Side-chain replacements in a nanobody against a bacterial HicB-like antitoxin

The target is a bacterial HicB-like antitoxin domain-containing protein: MKSYIFRVKIEPDEDTWHARVPELEDRGAATWGNSQEEALRNIQEVARMVIEEMLRDGEPIPEGVKVYNEPLVSVTV

The starting nanobody, numbered sequentially along its chain, is: QVQLQESGGGLVQPGGSLRLSCAASGSISSLYYVGWYRQPPGKQREWVATIYRAGLLLYADSVKGRFAISRDNAKNTVYLQMNDLKPEDTAVYYCNARGKNTNSWGQGTQVTVSS

Co-folded model of the target and the binder:
């Protein structure tokens, strides 16, 4: 089991929220949501698809994406 | 800068089908995503479907199972296949393309579902 850790940028965009992963932006890791929470959920799914595609294609994971061979938990307070 | 042109709208009976096209003036393979939106008469524009560069497809609940978004990178075109059309699907349909320095909208194509 591998965990991939990356930063997410979430910003207001008109009456929605835009989210992107800078380290995966050149591969299209960006989305939106009707709330910050929705945008965060959506960008996780988009980023997962991007990483899976890169792994299938044999592309190296960018250095700015941290990779761990163990499950991780994130807590927001 | 990418310019978008929708086509394929028209008048159709309930239960019918239409395929909308969103032709881009440049490569769509570098975009983050392309989405379809619609504006029903007298209502606010609402999201319909999105196709992401990595292949993820998302749909609004009101169209799931009836609409399918797809793309042809060689033709720089995104499609919206609309099946089992209902009167409430009547709207002007717009496509939107978002990229690193691009946020482009098309002019819209009218879809009317009426008996």
């Amino acid at each position: 089991m591998k965990s991939y850790i990356f930063r997410v940028k979430i910003e207001p965009d008109e009456d929605t929220w835009h989210a992107r992963v800078p380290e995966l932006e050149d591969r299209g890791a960006a989305t939106w949501g009707n709330s910050q929470e929705e945008a965060l959920r959506n960008i996780q799914e988009v980023a997962r698809m991007v990483i899976e595609e890169m792994l299938r294609d044999g592309e190296p994971i960018p250095e700015g994406v941290k990779v761990y061979n163990e499950p991780l938990v994130s807590v927001t307070v | 800068q990418v310019q978008l042109q929708e086509s394929g709208g028209g008048l159709v009976q309930p239960g019918g089908s239409l395929r909308l096209s969103c032709a881009a003036s440049g490569s769509i393979s570098s975009l983050y995503y392309v989405g379809w939106y619609r504006q029903p008469p007298g209502k606010q524009r609402e999201w319909v479907a999105t196709i992401y560069r990595a292949g993820l497809l998302l749909y609004a609940d009101s169209v799931k199972g009836r609409f399918a978004i797809s793309r042809d990178n060689a033709k720089n075109t995104v499609y919206l296949q609309m099946n089992d059309l209902k009167p409430e699907d009547t709207a002007v349909y717009y496509c939107n393309a978002r990229g690193k320095n691009t946020n482009s909208w098309g002019q819209g194509t009218q879809v009317t579902v009426s008996s």

All structures and binding effects here are computed, not measured, and may be mistaken.

The first trial makes T50→N + L56→D in the binder's CDR2. Neither original residue has known partners, because the starting design cannot be placed reliably on the target. Introduce the pair and predicted binding declines. The variant has no dependable pose either, so contacts offer no explanation, and the starting sequence remains the working design.

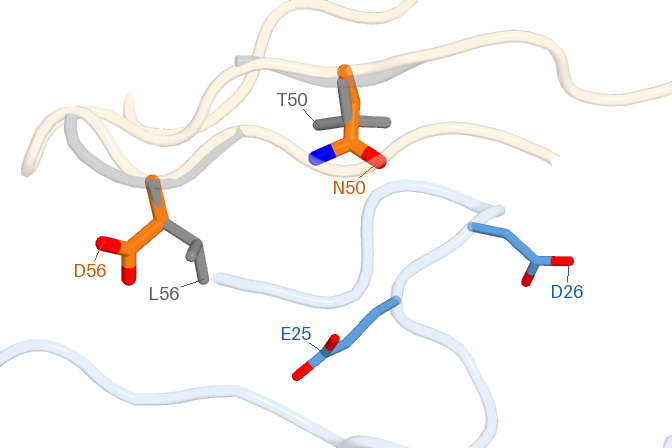
L56→D + T50→N near target E25 and D26, with the old binder overlaid on the new pose, old side chains in gray, new ones in orange and target residues in blue. Here and below, any dashes link polar atoms that lie close in one sampled model; the text counts only contacts that most of the models share.

The second trial combines T50→Y with R98→Q in CDR3, again without known contacts for the old residues. This variant's predicted binding is weaker than that of the working design. Its placement stays uncertain, and the added aromatic bulk cannot be judged apart from the lost positive charge.

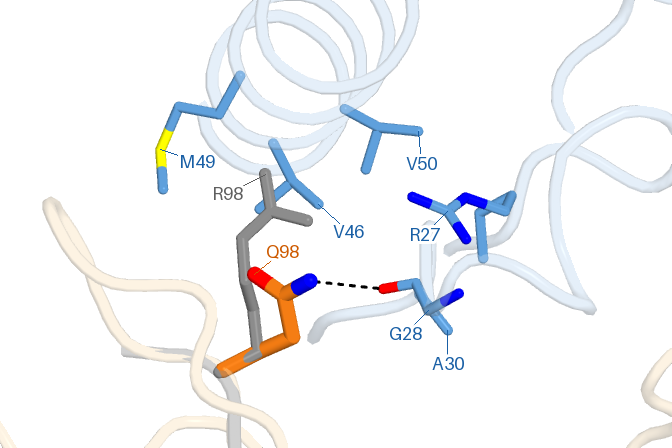
R98→Q near target R27, G28, A30, V46, M49 and V50, with the old binder overlaid on the new pose.

The third trial pairs Y32→R in CDR1 with A54→I in CDR2, where the original partners are likewise unknown. Once these are made, the modelled interaction stays at about the same level. Binder R32 lies against target D26, and binder I54 against M49, V50 and E53 of a target helix. Plausible contacts need not bring an advantage, and the pair is not kept.

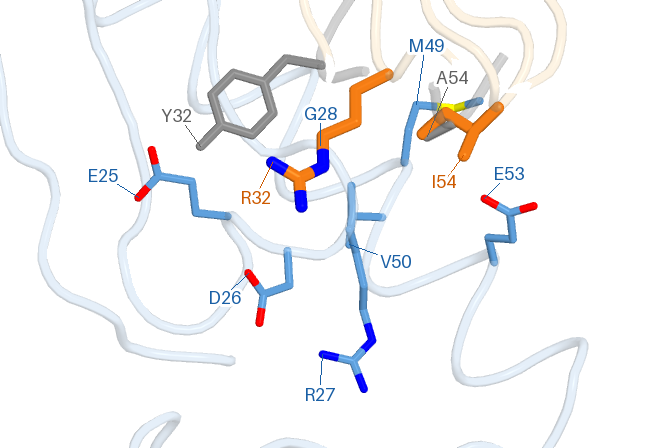
Y32→R + A54→I with target E25, D26, R27, G28, M49, V50 and E53.

The fourth trial makes L56→R alone, at a leucine with no established contacts. The result is a decline in predicted binding. No trustworthy pose emerges, but the single replacement suggests that leucine suits this position better than a long, charged side chain.

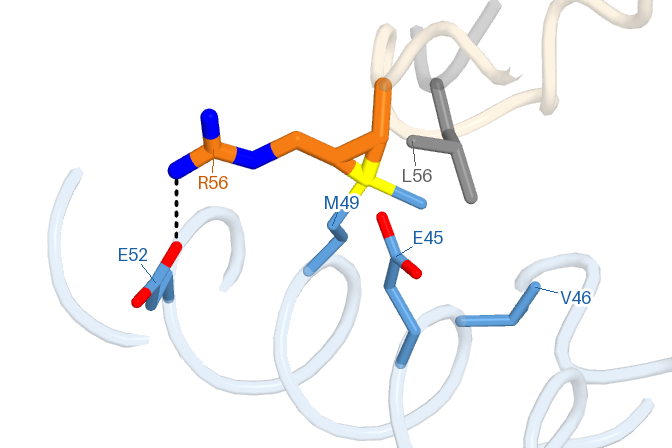
L56→R with target E45, V46, M49 and E52.

The fifth trial replaces two basic CDR3 residues whose partners are unknown, R98→Y + K100→N. Computed binding is weaker than that of the working design. Losing positive charge might matter against an acidic target, but without a reliable structure this is conjecture.

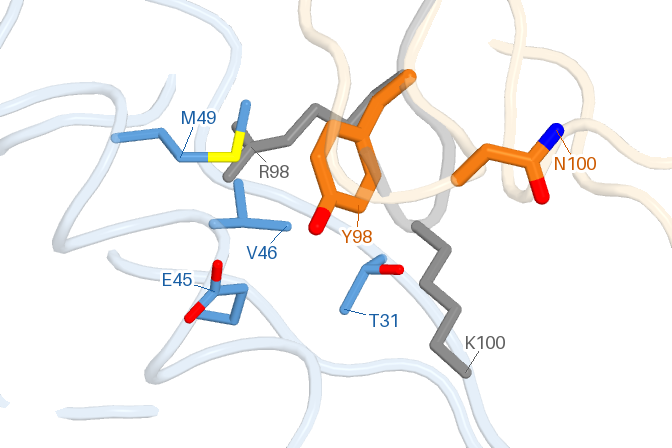
R98→Y + K100→N near target T31, E45, V46 and M49, with the old binder overlaid on the new pose.

The sixth trial makes Y32→L + T50→F, still on the unplaced starting design. With both in place, the predicted interaction is strengthened. Binder L32 rests on G28 in a target loop, and binder F50 on W32 in a target strand. Burying nonpolar surface may help to anchor the nanobody, although either replacement could be responsible. Both enter the working design.

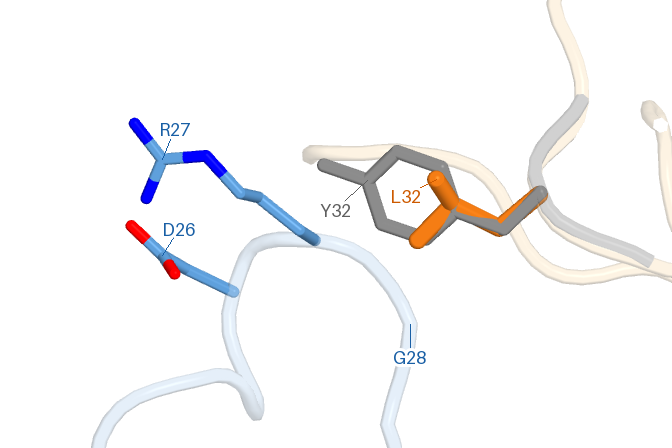
Y32→L near target D26, R27 and G28, with the old binder overlaid on the new pose.

The seventh trial, F50→K, replaces the ring that lies against target W32. Introduce the lysine and predicted binding falls steeply. The binder no longer settles into a dependable pose, perhaps because a charge is costly to bury beside the tryptophan.

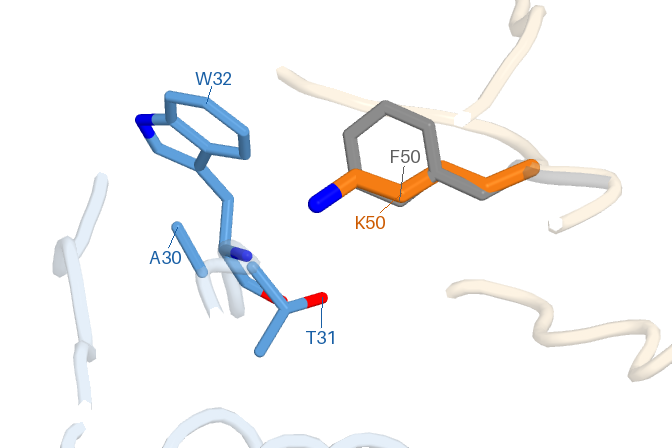
F50→K, overlaid on the earlier design's pose, with target A30, T31 and W32.

The eighth trial makes Y33→F + F50→T, altering CDR1 and CDR2 residues that both touch target W32. The variant is predicted to bind far more weakly than the working design, and its position becomes uncertain. It has lost both a hydroxyl at binder position 33 and a ring at 50, and this trial cannot tell their effects apart.

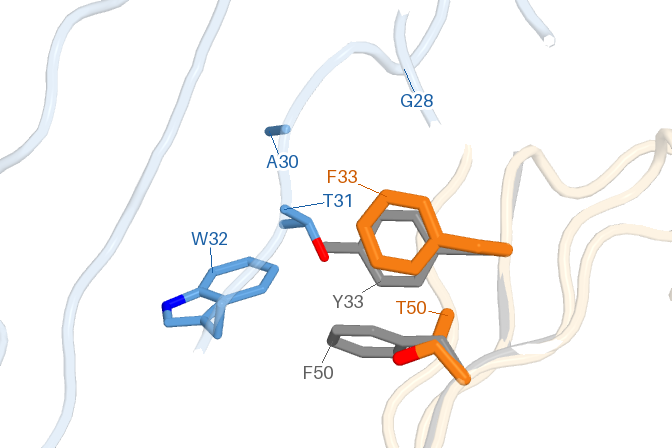
Y33→F + F50→T, overlaid on the earlier design's pose, with target G28, A30, T31 and W32.

The ninth trial is S29→A + A54→G. Binder S29, in CDR1, has no lasting contact with the target, while A54 sits against target M49 and E53. Once the pair is introduced, the computed interaction is strengthened. A29 also stays out of contact, and G54 only grazes the helix. Glycine may let CDR2 turn more comfortably, but the contacts do not account for the gain or assign it to either replacement. Both are carried forward.

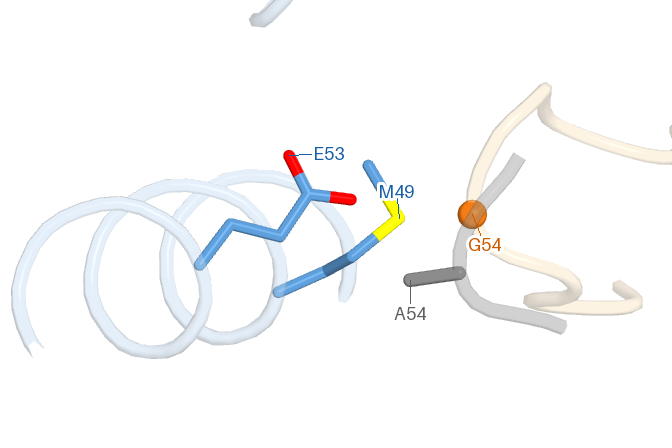
A54→G with target M49 and E53.

The tenth trial makes L56→M + R98→E. Binder L56 nestles against E45, V46 and M49 of the target helix, and binder R98 leans on target W32. Together the replacements bring a large decline in predicted binding, and no reliable pose remains. Reversing a charge near an acidic target is the more drastic change, but flexible methionine could also fit less snugly than leucine.

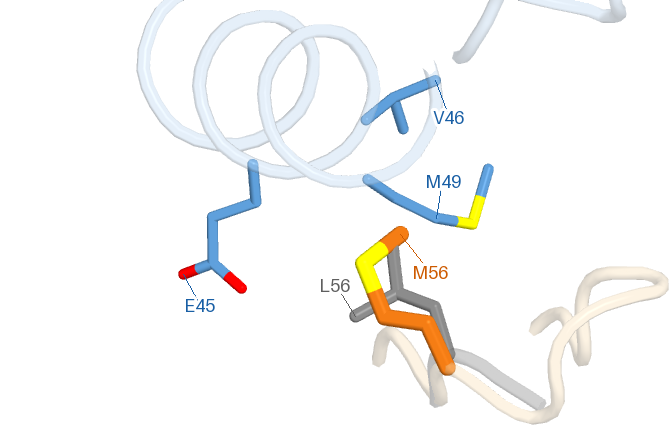
L56→M with target E45, V46 and M49.

The eleventh trial makes R53→K + L58→D in CDR2. Binder R53 forms a salt bridge with target E53 and a hydrogen bond to the backbone of target R27, while binder L58 touches target N42 and E45. Modelled binding is far weaker than that of the working design, with no dependable placement. Lysine keeps the charge but offers less hydrogen bonding than arginine, and aspartate would bring a like charge toward target E45. Either could contribute.

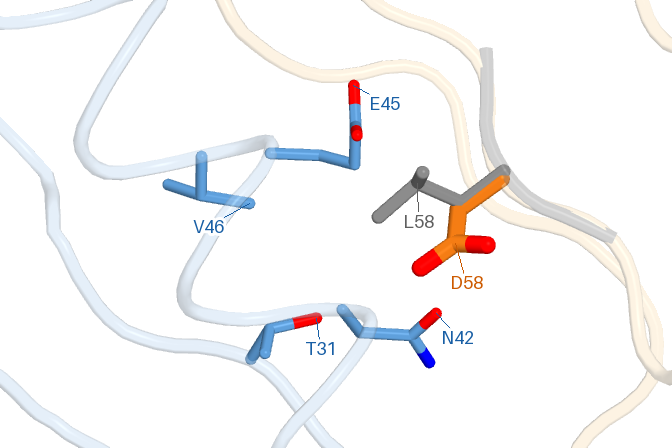
L58→D, overlaid on the earlier design's pose, with target T31, N42, E45 and V46.

The twelfth trial, L56→E, changes only the leucine that covers target E45, V46 and M49. Once it is made, the predicted interaction is severely undermined and the pose becomes unreliable. Repulsion from target E45 may play a part, but arginine also fared poorly here on the starting design. The likelier common cause is that this largely nonpolar patch disfavors either charge.

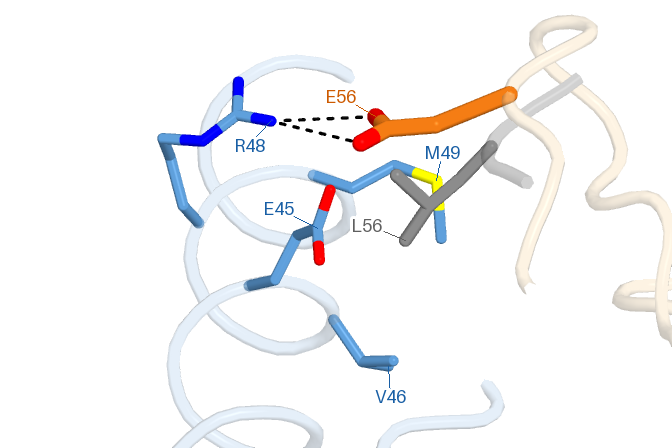
L56→E with target E45, V46, R48 and M49.

The thirteenth trial is Y52→S in CDR2. The tyrosine hydrogen bonds to target T31 and the backbone of target A30, and presses against target V46 and M49. Introduce serine and predicted binding drops sharply, leaving no well-defined pose. Serine retains a hydroxyl but probably cannot reach the strand, and it has no ring to lay against the helix.

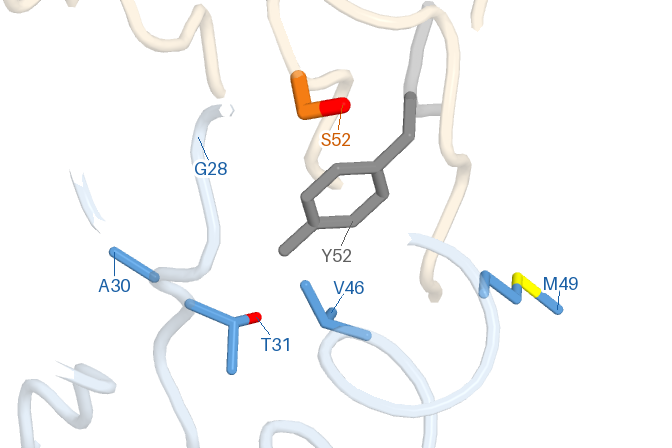
Y52→S with target G28, A30, T31, V46 and M49.

The fourteenth trial makes F50→T alone, exchanging the ring on target W32 for the original threonine. This variant's predicted binding is far stronger than that of the working design, which it now replaces. T50 itself makes no persistent contact, but its surroundings change. Binder Y37 now meets target W32, binder L32 reaches target R27, and binder Y33 reaches target G28. Meanwhile binder W47 leaves target E38 and N42, and binder R53 loses its bond to the R27 backbone.

A small, uncharged residue at binder position 50 may leave room for other rings to gather around the target tryptophan. In hindsight, Y32→L is the likelier source of the sixth trial's gain, and Y33→F of the eighth trial's loss, although the background has since changed.

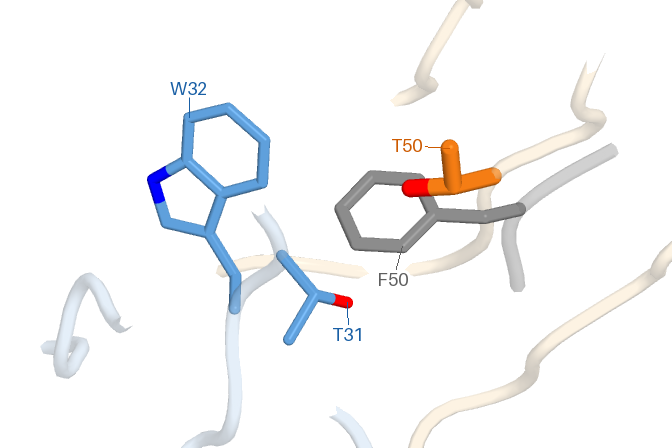
F50→T with target T31 and W32.

The fifteenth trial, G54→N, adds a side chain where glycine just brushes target M49 and E53. With asparagine in place, the modelled interaction is greatly weakened. N54 hydrogen bonds to target E45 and touches M49, but the whole binder shifts. Its L32 moves from target R27 to M49 and V50, its Y33 leaves target G28 and A30, and its E46 approaches the like-charged target E14. The new hydrogen bond apparently cannot repay this disruption.

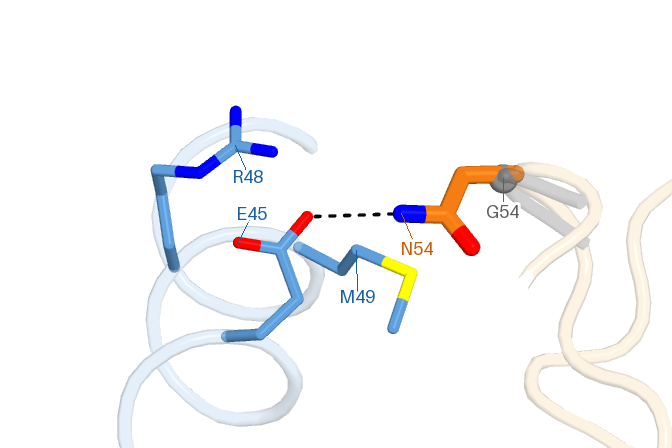
G54→N near target E45, R48 and M49, with the old binder overlaid on the new pose.

The sixteenth trial makes L32→N + Y33→F in CDR1. The leucine rests on target R27 and G28, and the tyrosine on target G28, A30 and W32. The pair produces a large decline in predicted binding. N32 keeps only G28, F33 keeps only W32, and binder R53 comes close to the similarly charged target R27. CDR1 seems to lose much of its hold. Y33→F again accompanies a steep loss, though it is never tested alone.

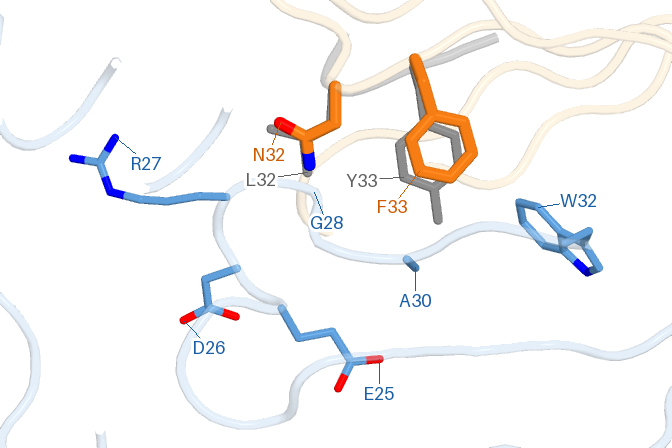
L32→N + Y33→F with target E25, D26, R27, G28, A30 and W32.

The seventeenth trial makes L32→R + L56→F, replacing the leucine on target R27 and G28 and the one on target E45, V46 and M49. Computed binding is far weaker than that of the working design. F56 keeps the same helix partners, while R32 moves to target D26. Binder R98 gains a salt bridge with target D13, but in the framework Y37 loses target W32, and Q44 and R45 lose contacts with target E14. Either larger side chain might unseat the framework.

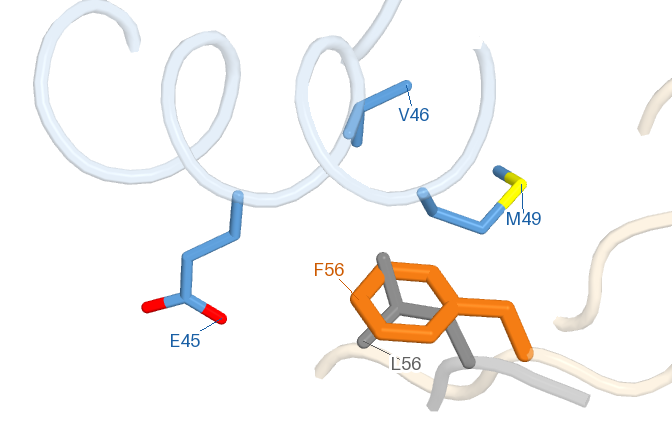
L56→F with target E45, V46 and M49.

The eighteenth trial makes L56→Y + L58→F, where binder L56 covers target E45, V46 and M49 and binder L58 touches target N42. Once both rings are introduced, the predicted interaction is badly undermined. Y56 retains only M49, and F58 trades N42 for V46. The pair of rings is probably too bulky to follow the helix as the leucines do.

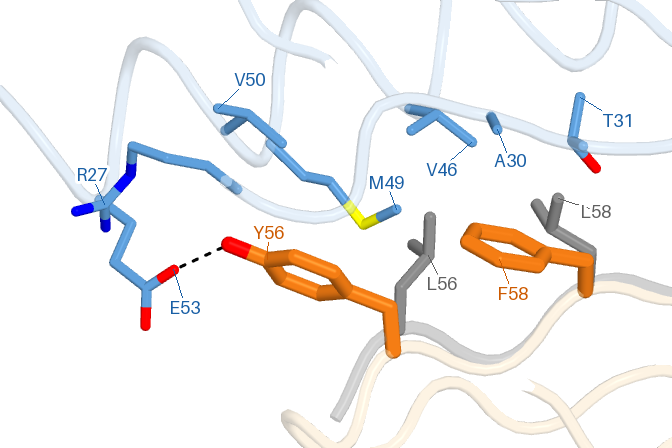
L56→Y + L58→F near target R27, A30, T31, V46, M49, V50 and E53, with the old binder overlaid on the new pose.

The best design overall comes from the fourteenth trial. It carries S29→A + Y32→L + A54→G, has a confidently modelled interface, and is predicted to bind far better than the start: QVQLQESGGGLVQPGGSLRLSCAASGSIASLLYVGWYRQPPGKQREWVATIYRGGLLLYADSVKGRFAISRDNAKNTVYLQMNDLKPEDTAVYYCNARGKNTNSWGQGTQVTVSS

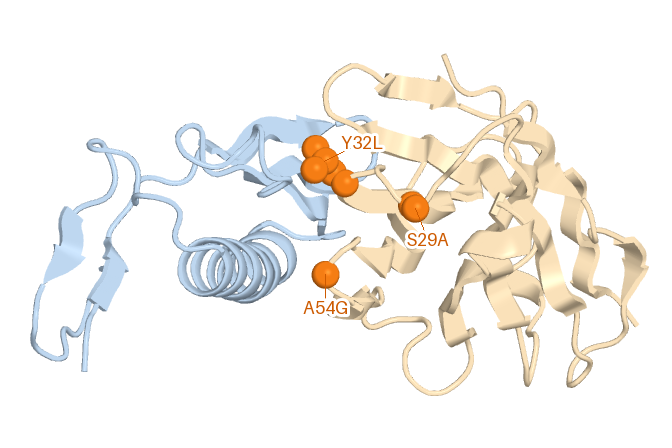
The final complex, with the target in pale blue, the binder in pale orange and the side chains that differ from the start as orange spheres.

Against this target, the predictions favor a binder that surrounds target W32 with aromatic residues, here Y33, Y37 and W47, and leaves room beside them with a small, uncharged threonine at 50. Binder position 52 calls for tyrosine, which links target A30 and T31 to the helix at V46 and M49. Leucines suit binder position 32, against the target's R27–G28 loop, and positions 56 and 58, along the helix. Glycine serves well at binder position 54.

The framework supplies polar contacts that no trial probes directly. Binder Q44 and R45 meet the acidic target stretch from D13 to D15, with R45 forming salt bridges and backbone hydrogen bonds, and binder D61 pairs with target R41. Some like charges remain close, including binder E46 and target D15.

The predictions disfavor charge at binder positions 50 and 56, a ring at 50, serine at 52 and asparagine at 54. Less certainly, since they appear only in pairs, they also disfavor rings at 56 and 58, aspartate at 58, polar residues at 32 and loss of the Y33 hydroxyl. Throughout, modelled binding depends more on keeping the whole surface seated than on gaining any one contact.